Interviewer: The target is a thioredoxin domain-containing protein from Chloropicon.

Target sequence: MRAPFVFPFLGGRFGKGQGRERPAPSSRGASARQLAIALADDSRCTLLSFYSPNCKLCGRIGHQVEELVEEQESHWLNLVRLNVEDEIWTPEVSYYSISYVPCLLLLDRKNRARAKSGVPKSQKVVEESLHDMLVEGRKRFGRKRASG

Starting minibinder: QFPTLSIKEFYKFLLAAGHLPPGRAIEFAKVFLDSEFQDYLSEEEIEEIIEKLEELIEEGKSLKEIAKEISKKIRELLKKNGYEDAPSPSFKQQ

In silico complex, binder last:
Amino acid sequence: MRAPFVFPFLGGRFGKGQGRERPAPSSRGASARQLAIALADDSRCTLLSFYSPNCKLCGRIGHQVEELVEEQESHWLNLVRLNVEDEIWTPEVSYYSISYVPCLLLLDRKNRARAKSGVPKSQKVVEESLHDMLVEGRKRFGRKRASG
Amino acid sequence: QFPTLSIKEFYKFLLAAGHLPPGRAIEFAKVFLDSEFQDYLSEEEIEEIIEKLEELIEEGKSLKEIAKEISKKIRELLKKNGYEDAPSPSFKQQ
Repeated sequence: MRAPFVFPFLGGRFGKGQGRERPAPSSRGASARQLAIALADDSRCTLLSFYSPNCKLCGRIGHQVEELVEEQESHWLNLVRLNVEDEIWTPEVSYYSISYVPCLLLLDRKNRARAKSGVPKSQKVVEESLHDMLVEGRKRFGRKRASG
Repeated sequence: QFPTLSIKEFYKFLLAAGHLPPGRAIEFAKVFLDSEFQDYLSEEEIEEIIEKLEELIEEGKSLKEIAKEISKKIRELLKKNGYEDAPSPSFKQQ
């Protein structure tokens, strides 16, 4: 099993405006801050990307997930990367039953968990799972009803 | 300058806290406050906010009431520290 990585958006430092908004700071506070801000954003869903630095599949997948989300999904979706080896994320790993990496978890705009990627047997399988998850997630949760 | 947007974001975070893992509302609240308000509030004042949040949770208050009370507390502390409320003419003017 493997965990992918991404990072919010190309990451994050890139899709929307690199540098200007001061992407996440380098250490732990920054990652927790990015998640807190994403969870407070009721205009977007949040995709949690659980990864481990010791997971080579995670490295390969991380760039692809980040690119795909930034190019096609950033208008409805915030991407936040969670290092499962960082003890700060132990509650999320336990609560969402993250038993393999790479693992992608879609939270809707009210932060309810709605989809979780399956066992990552290969890069191609993860890519297909990601695409299916994003298509379905965008269709079901991607728009605020009032804004259409 | 005055972090009105951060207060609104924190309010929304608190409203959405019911679906987070146990204990994470407090932990993320502290992270948010440290990150967004450290230039305006002392460490002790941030602790006051967290203590109030814990108290309201233990009292069983609704998330909406908690978010309102905490936002009020933050604005009171900012005013005490010389930062007028964002709607105040002295700050809103830019």

Designer: All structures here are model-generated, and the binding effects are predicted from them, not measured.

Interviewer: The first round mutates the binder: F to R at position 13, L to M at 20 and E to D at 36. What happens?

Designer: Predicted binding is reduced, and the variant cannot be placed reliably. In the starting design, F13 in the first helix rests against target L39 and A40, a nonpolar patch that probably suits arginine poorly. Loop residue L20 only grazes the target, while E36 forms a salt bridge with target R33.

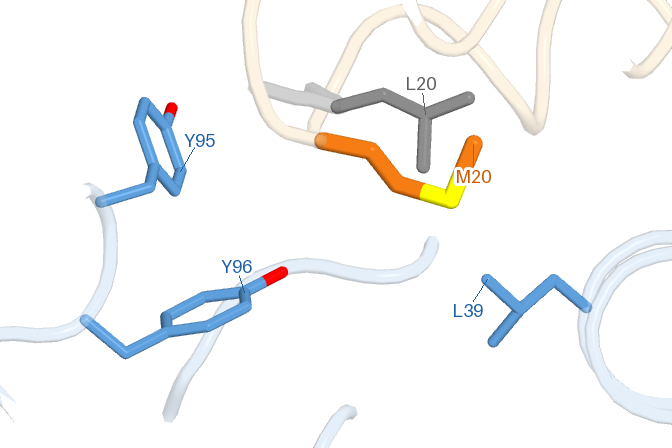
L20M near target L39, Y95 and Y96, with the old side chain gray, the new one orange and target residues blue. In every panel, a dashed line is a polar contact in that particular model; some don't hold up in repeat predictions, and the text doesn't count them.

Interviewer: What about E to N at position 9, F to Y at 13 and R to Q at 24?

Designer: That comes out far behind in the prediction, with no dependable placement. R24, in the binder's second helix, pairs with target E92 and hydrogen-bonds to the backbone of target I88. Neutral glutamine cannot keep the salt bridge, which may contribute.

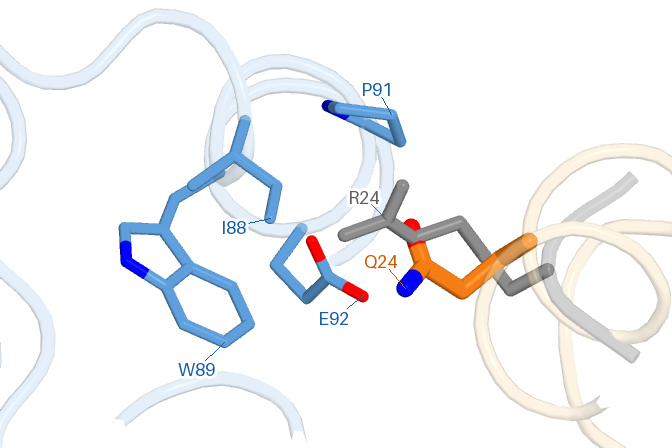
R24Q overlaid on the earlier pose, near target I88, P91 and E92.

Interviewer: And K to Y at position 12, V to H at 31 and E to Q at 36?

Designer: It is a much poorer predicted binder. Its contacts are uncertain, but the mutations remove the charges that pair K12 with target D42 and E36 with target R33. Histidine may also crowd V31's spot against target A32 and R33.

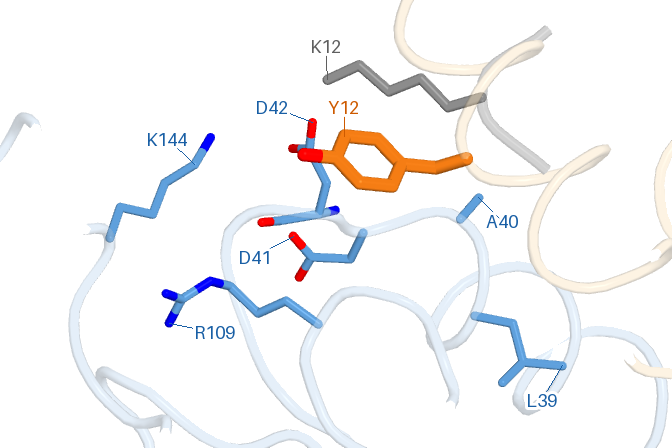
K12Y overlaid on the earlier pose, near target D42 and R109.

Interviewer: Next, E to L at position 9, F to A at 13 and R to K at 24?

Designer: Predicted binding falls sharply, and no clear pose emerges. Alanine gives up F13's broad nonpolar surface. Lysine keeps R24's charge, but may be unable to engage target I88 and E92 together as arginine's branched tip can.

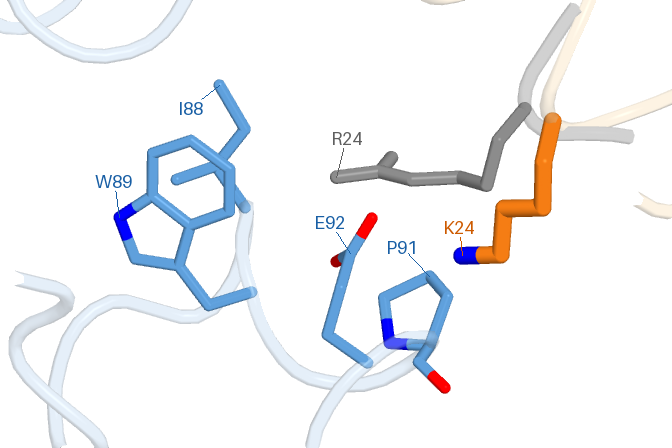
R24K overlaid on the earlier pose, near target I88 and E92.

Interviewer: How about K to Y at position 12, R to F at 24 and E to F at 36?

Designer: Together they are predicted to weaken binding greatly. Aromatic rings replace the charged partners of target D42, E92 and R33. Lost charge pairing is a plausible cause, though the new arrangement is unresolved.

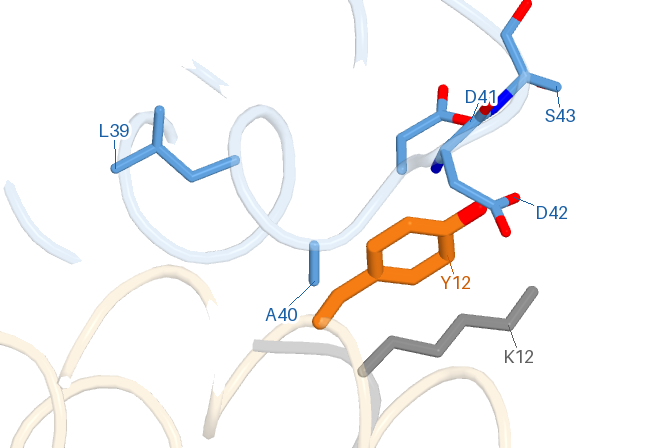
K12Y overlaid on the earlier pose, near target A40 and D42.

Interviewer: And A to W at position 16, R to F at 24 and S to W at 35?

Designer: This also lands far behind in the prediction, without a trustworthy pose. R24's polar group is gone, as is the S35 hydroxyl beside target R33. Tryptophan may also be too bulky where A16 brushes target L39 and N111.

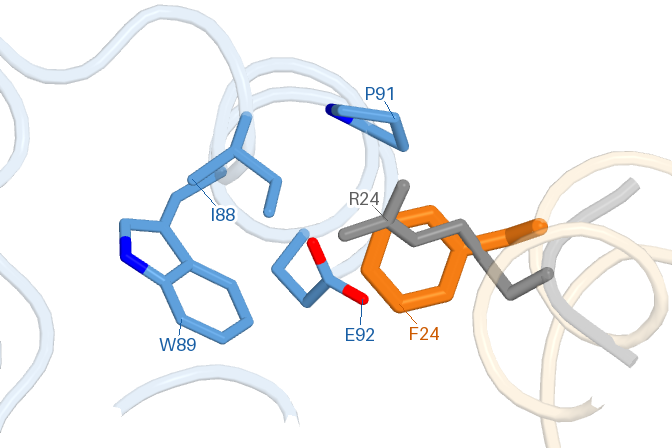
R24F overlaid on the earlier pose, near target I88, P91 and E92.

Interviewer: What of L to I at position 5, A to N at 16 and D to E at 34?

Designer: Predicted binding is improved, and this becomes the working design. N16, in the first helix, lies against target K110 and makes a backbone hydrogen bond with target N111, although binder F28 loses touch with target W89. Positions 5 and 34 have no steady contact before or after, so N16 is a plausible contributor, but its effect is not isolated.

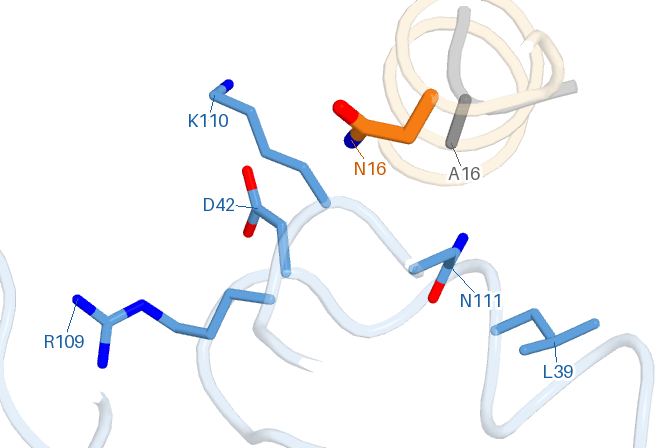
A16N near target L39, K110 and N111.

Interviewer: From there, N to G at position 16 and L to I at 20?

Designer: The result is a far poorer predicted binder, of uncertain placement. Glycine removes the side chain beside target K110 and may loosen the helix. Isoleucine branches closer to the backbone, possibly disturbing the fit L20 now has with target L39.

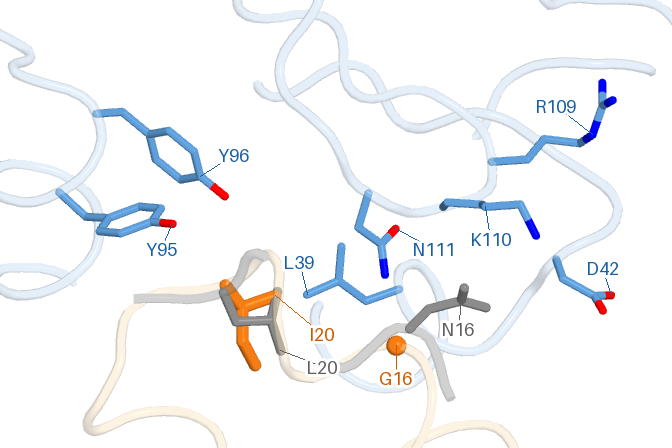
L20I and N16G near target L39, K110 and N111.

Interviewer: What about K to R at position 12 and F to R at 28?

Designer: Predicted binding is greatly reduced, leaving no reliable pose. Position 12 keeps its charge, so suspicion falls more on 28. There the second helix lays a ring across target L35, A36 and L39, where burying a charge would probably be costly.

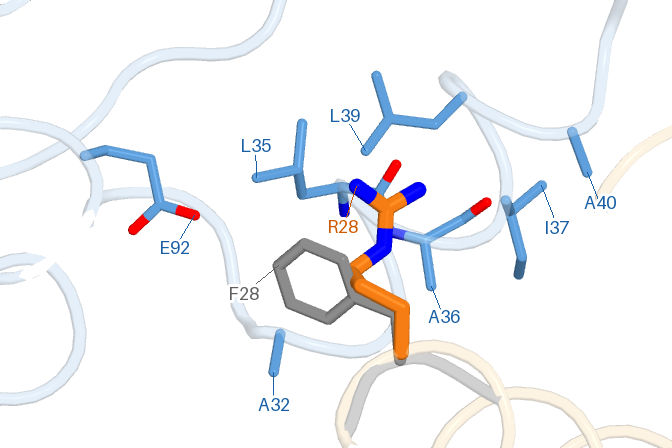
F28R overlaid on the earlier pose, near target L35, A36 and L39.

Interviewer: And E to I at position 9, N to H at 16 and P to Y at 21?

Designer: It comes out behind in the prediction. The binder shifts, with I9 reaching target A36 and I37, and H16 hydrogen-bonding to target E92. But where loop residue P21 nestles among target P91, E92, Y95 and Y96, tyrosine keeps only P91. Binder H19 also leaves target R112, and these losses may outweigh the gains.

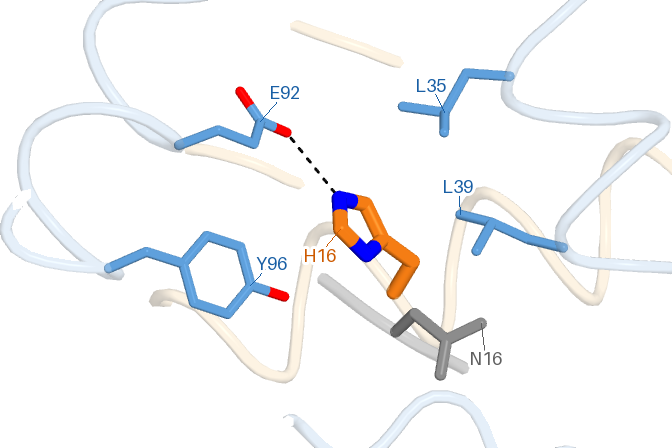
N16H near target L39 and E92, with the old binder overlaid on the new pose.

Interviewer: This round has H to L at position 19, L to V at 20 and F to H at 28. How does it fare?

Designer: It is predicted to weaken binding severely, and its position is unclear. Leucine's side chain cannot hydrogen-bond to target R112, H19's partner. Valine shortens the reach toward target L39, and histidine brings polarity to F28's nonpolar patch. Any of these could matter.

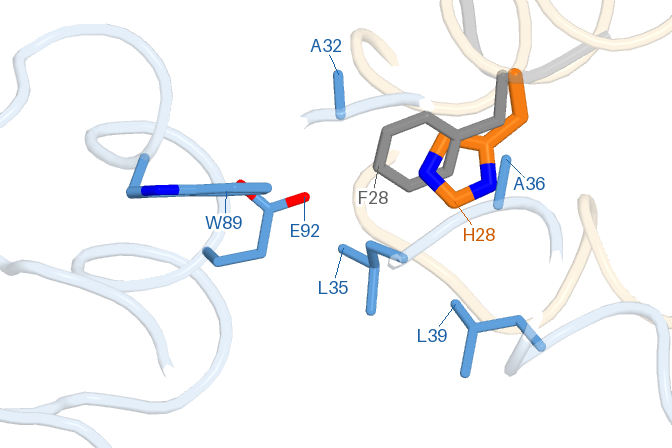
F28H near target L35, A36 and L39.

Interviewer: Then K to M at position 12, F to H at 32 and E to P at 36?

Designer: That is a poorer predicted binder. M12 still touches target D42, without the salt bridge. H32 trades contact with target A40 for a hydrogen bond to the backbone of target A36. The pose shifts, binder N16 loses its bond to target N111, and proline may strain the second helix.

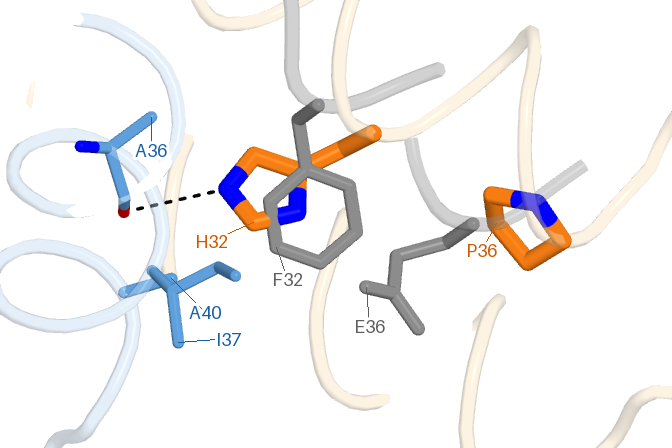
F32H and E36P near target A36, I37 and A40.

Interviewer: What about R to F at position 24, F to I at 32 and S to E at 35?

Designer: Predicted binding drops steeply, with no dependable new contacts to read. Every round replacing R24 fares this way, suggesting its bonds to target I88 and E92 matter, although it never changes alone. Little can be concluded about I32 or E35.

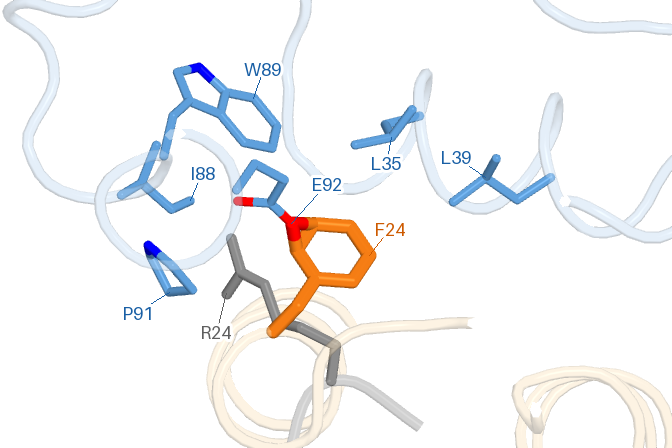
R24F near target I88, P91 and E92.

Interviewer: And E to T at position 9, F to L at 32 and E to N at 43?

Designer: This comes out far ahead in the prediction and becomes the working design. T9 settles against target A40, which glutamate only grazed, while L32 meets target A36 and I37 instead of A40. Binder H19 gains a backbone hydrogen bond with target Y95, and N43, in the third helix, makes no steady contact. Smaller side chains may fit the target helix more closely, but the credit belongs to the set.

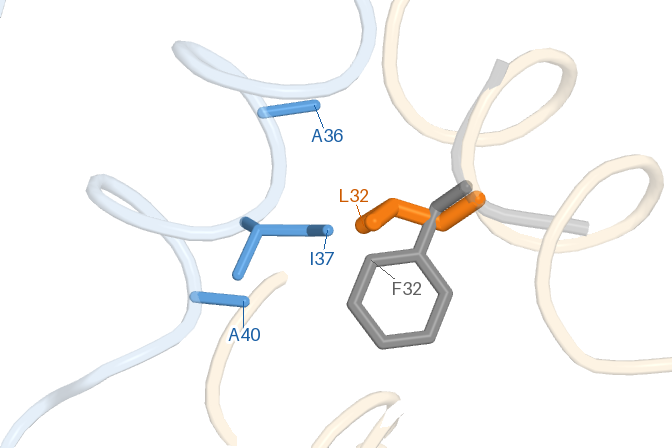
F32L near target A36, I37 and A40.

Interviewer: How about I to D at position 5 and L to V at 32?

Designer: The pair is predicted to strengthen binding, and both are kept. The pose shifts, setting V32 against target A36 and A40 and bringing binder V31 to target A36. D5 lacks isoleucine's faint touch on target A40. Compact valine may suit these alanines, yet binder F13 and L20 lose target L39, and H19 loses its bond with target Y95, so the contacts do not fully explain the gain.

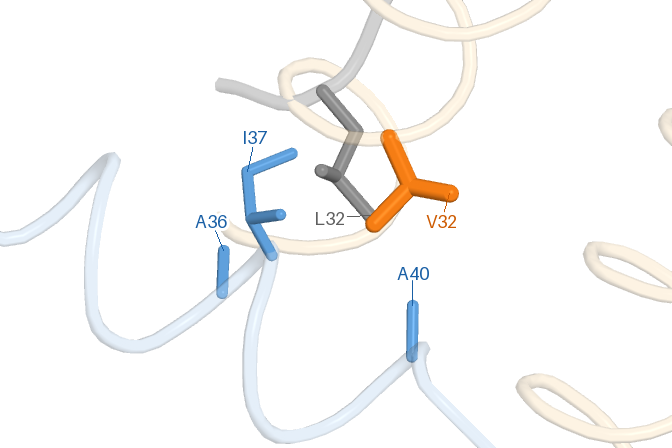
L32V near target A36, I37 and A40.

Interviewer: Which design is best overall?

Designer: That one, a far better predicted binder than the start. It carries D5, T9, N16, V32, E34 and N43.

Final sequence: QFPTDSIKTFYKFLLNAGHLPPGRAIEFAKVVLESEFQDYLSNEEIEEIIEKLEELIEEGKSLKEIAKEISKKIRELLKKNGYEDAPSPSFKQQ

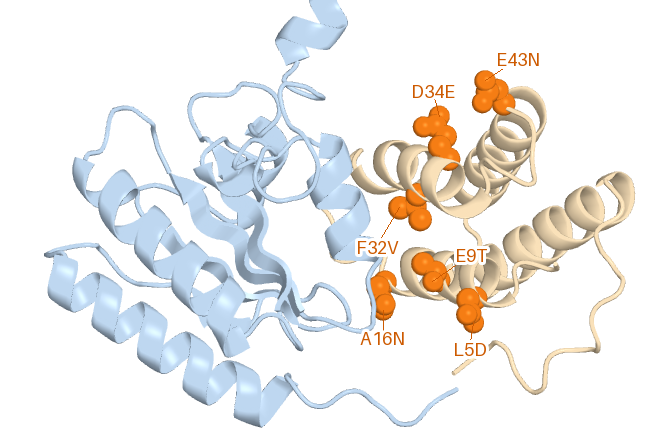
The whole final complex, with the target pale blue, the binder pale orange and side chains that differ from the start as orange spheres.

Interviewer: So what does this target want from a binder?

Designer: The predictions favor nonpolar cover for the target helix from L35 to A40: phenylalanines at binder positions 13 and 28, with compact T9, V31 and V32. Around that, they favor K12 pairing with target D42, R24 engaging target I88 and E92, N16 beside target K110, H19 beside target R112, and the loop prolines at 21 and 22 against target Y95.

Because the mutations come in groups, each preference is an inference. Still, the predictions argue against replacing R24, removing the charge at 12, putting charged or polar residues at 13 or 28, or swapping P21 for a bulky aromatic.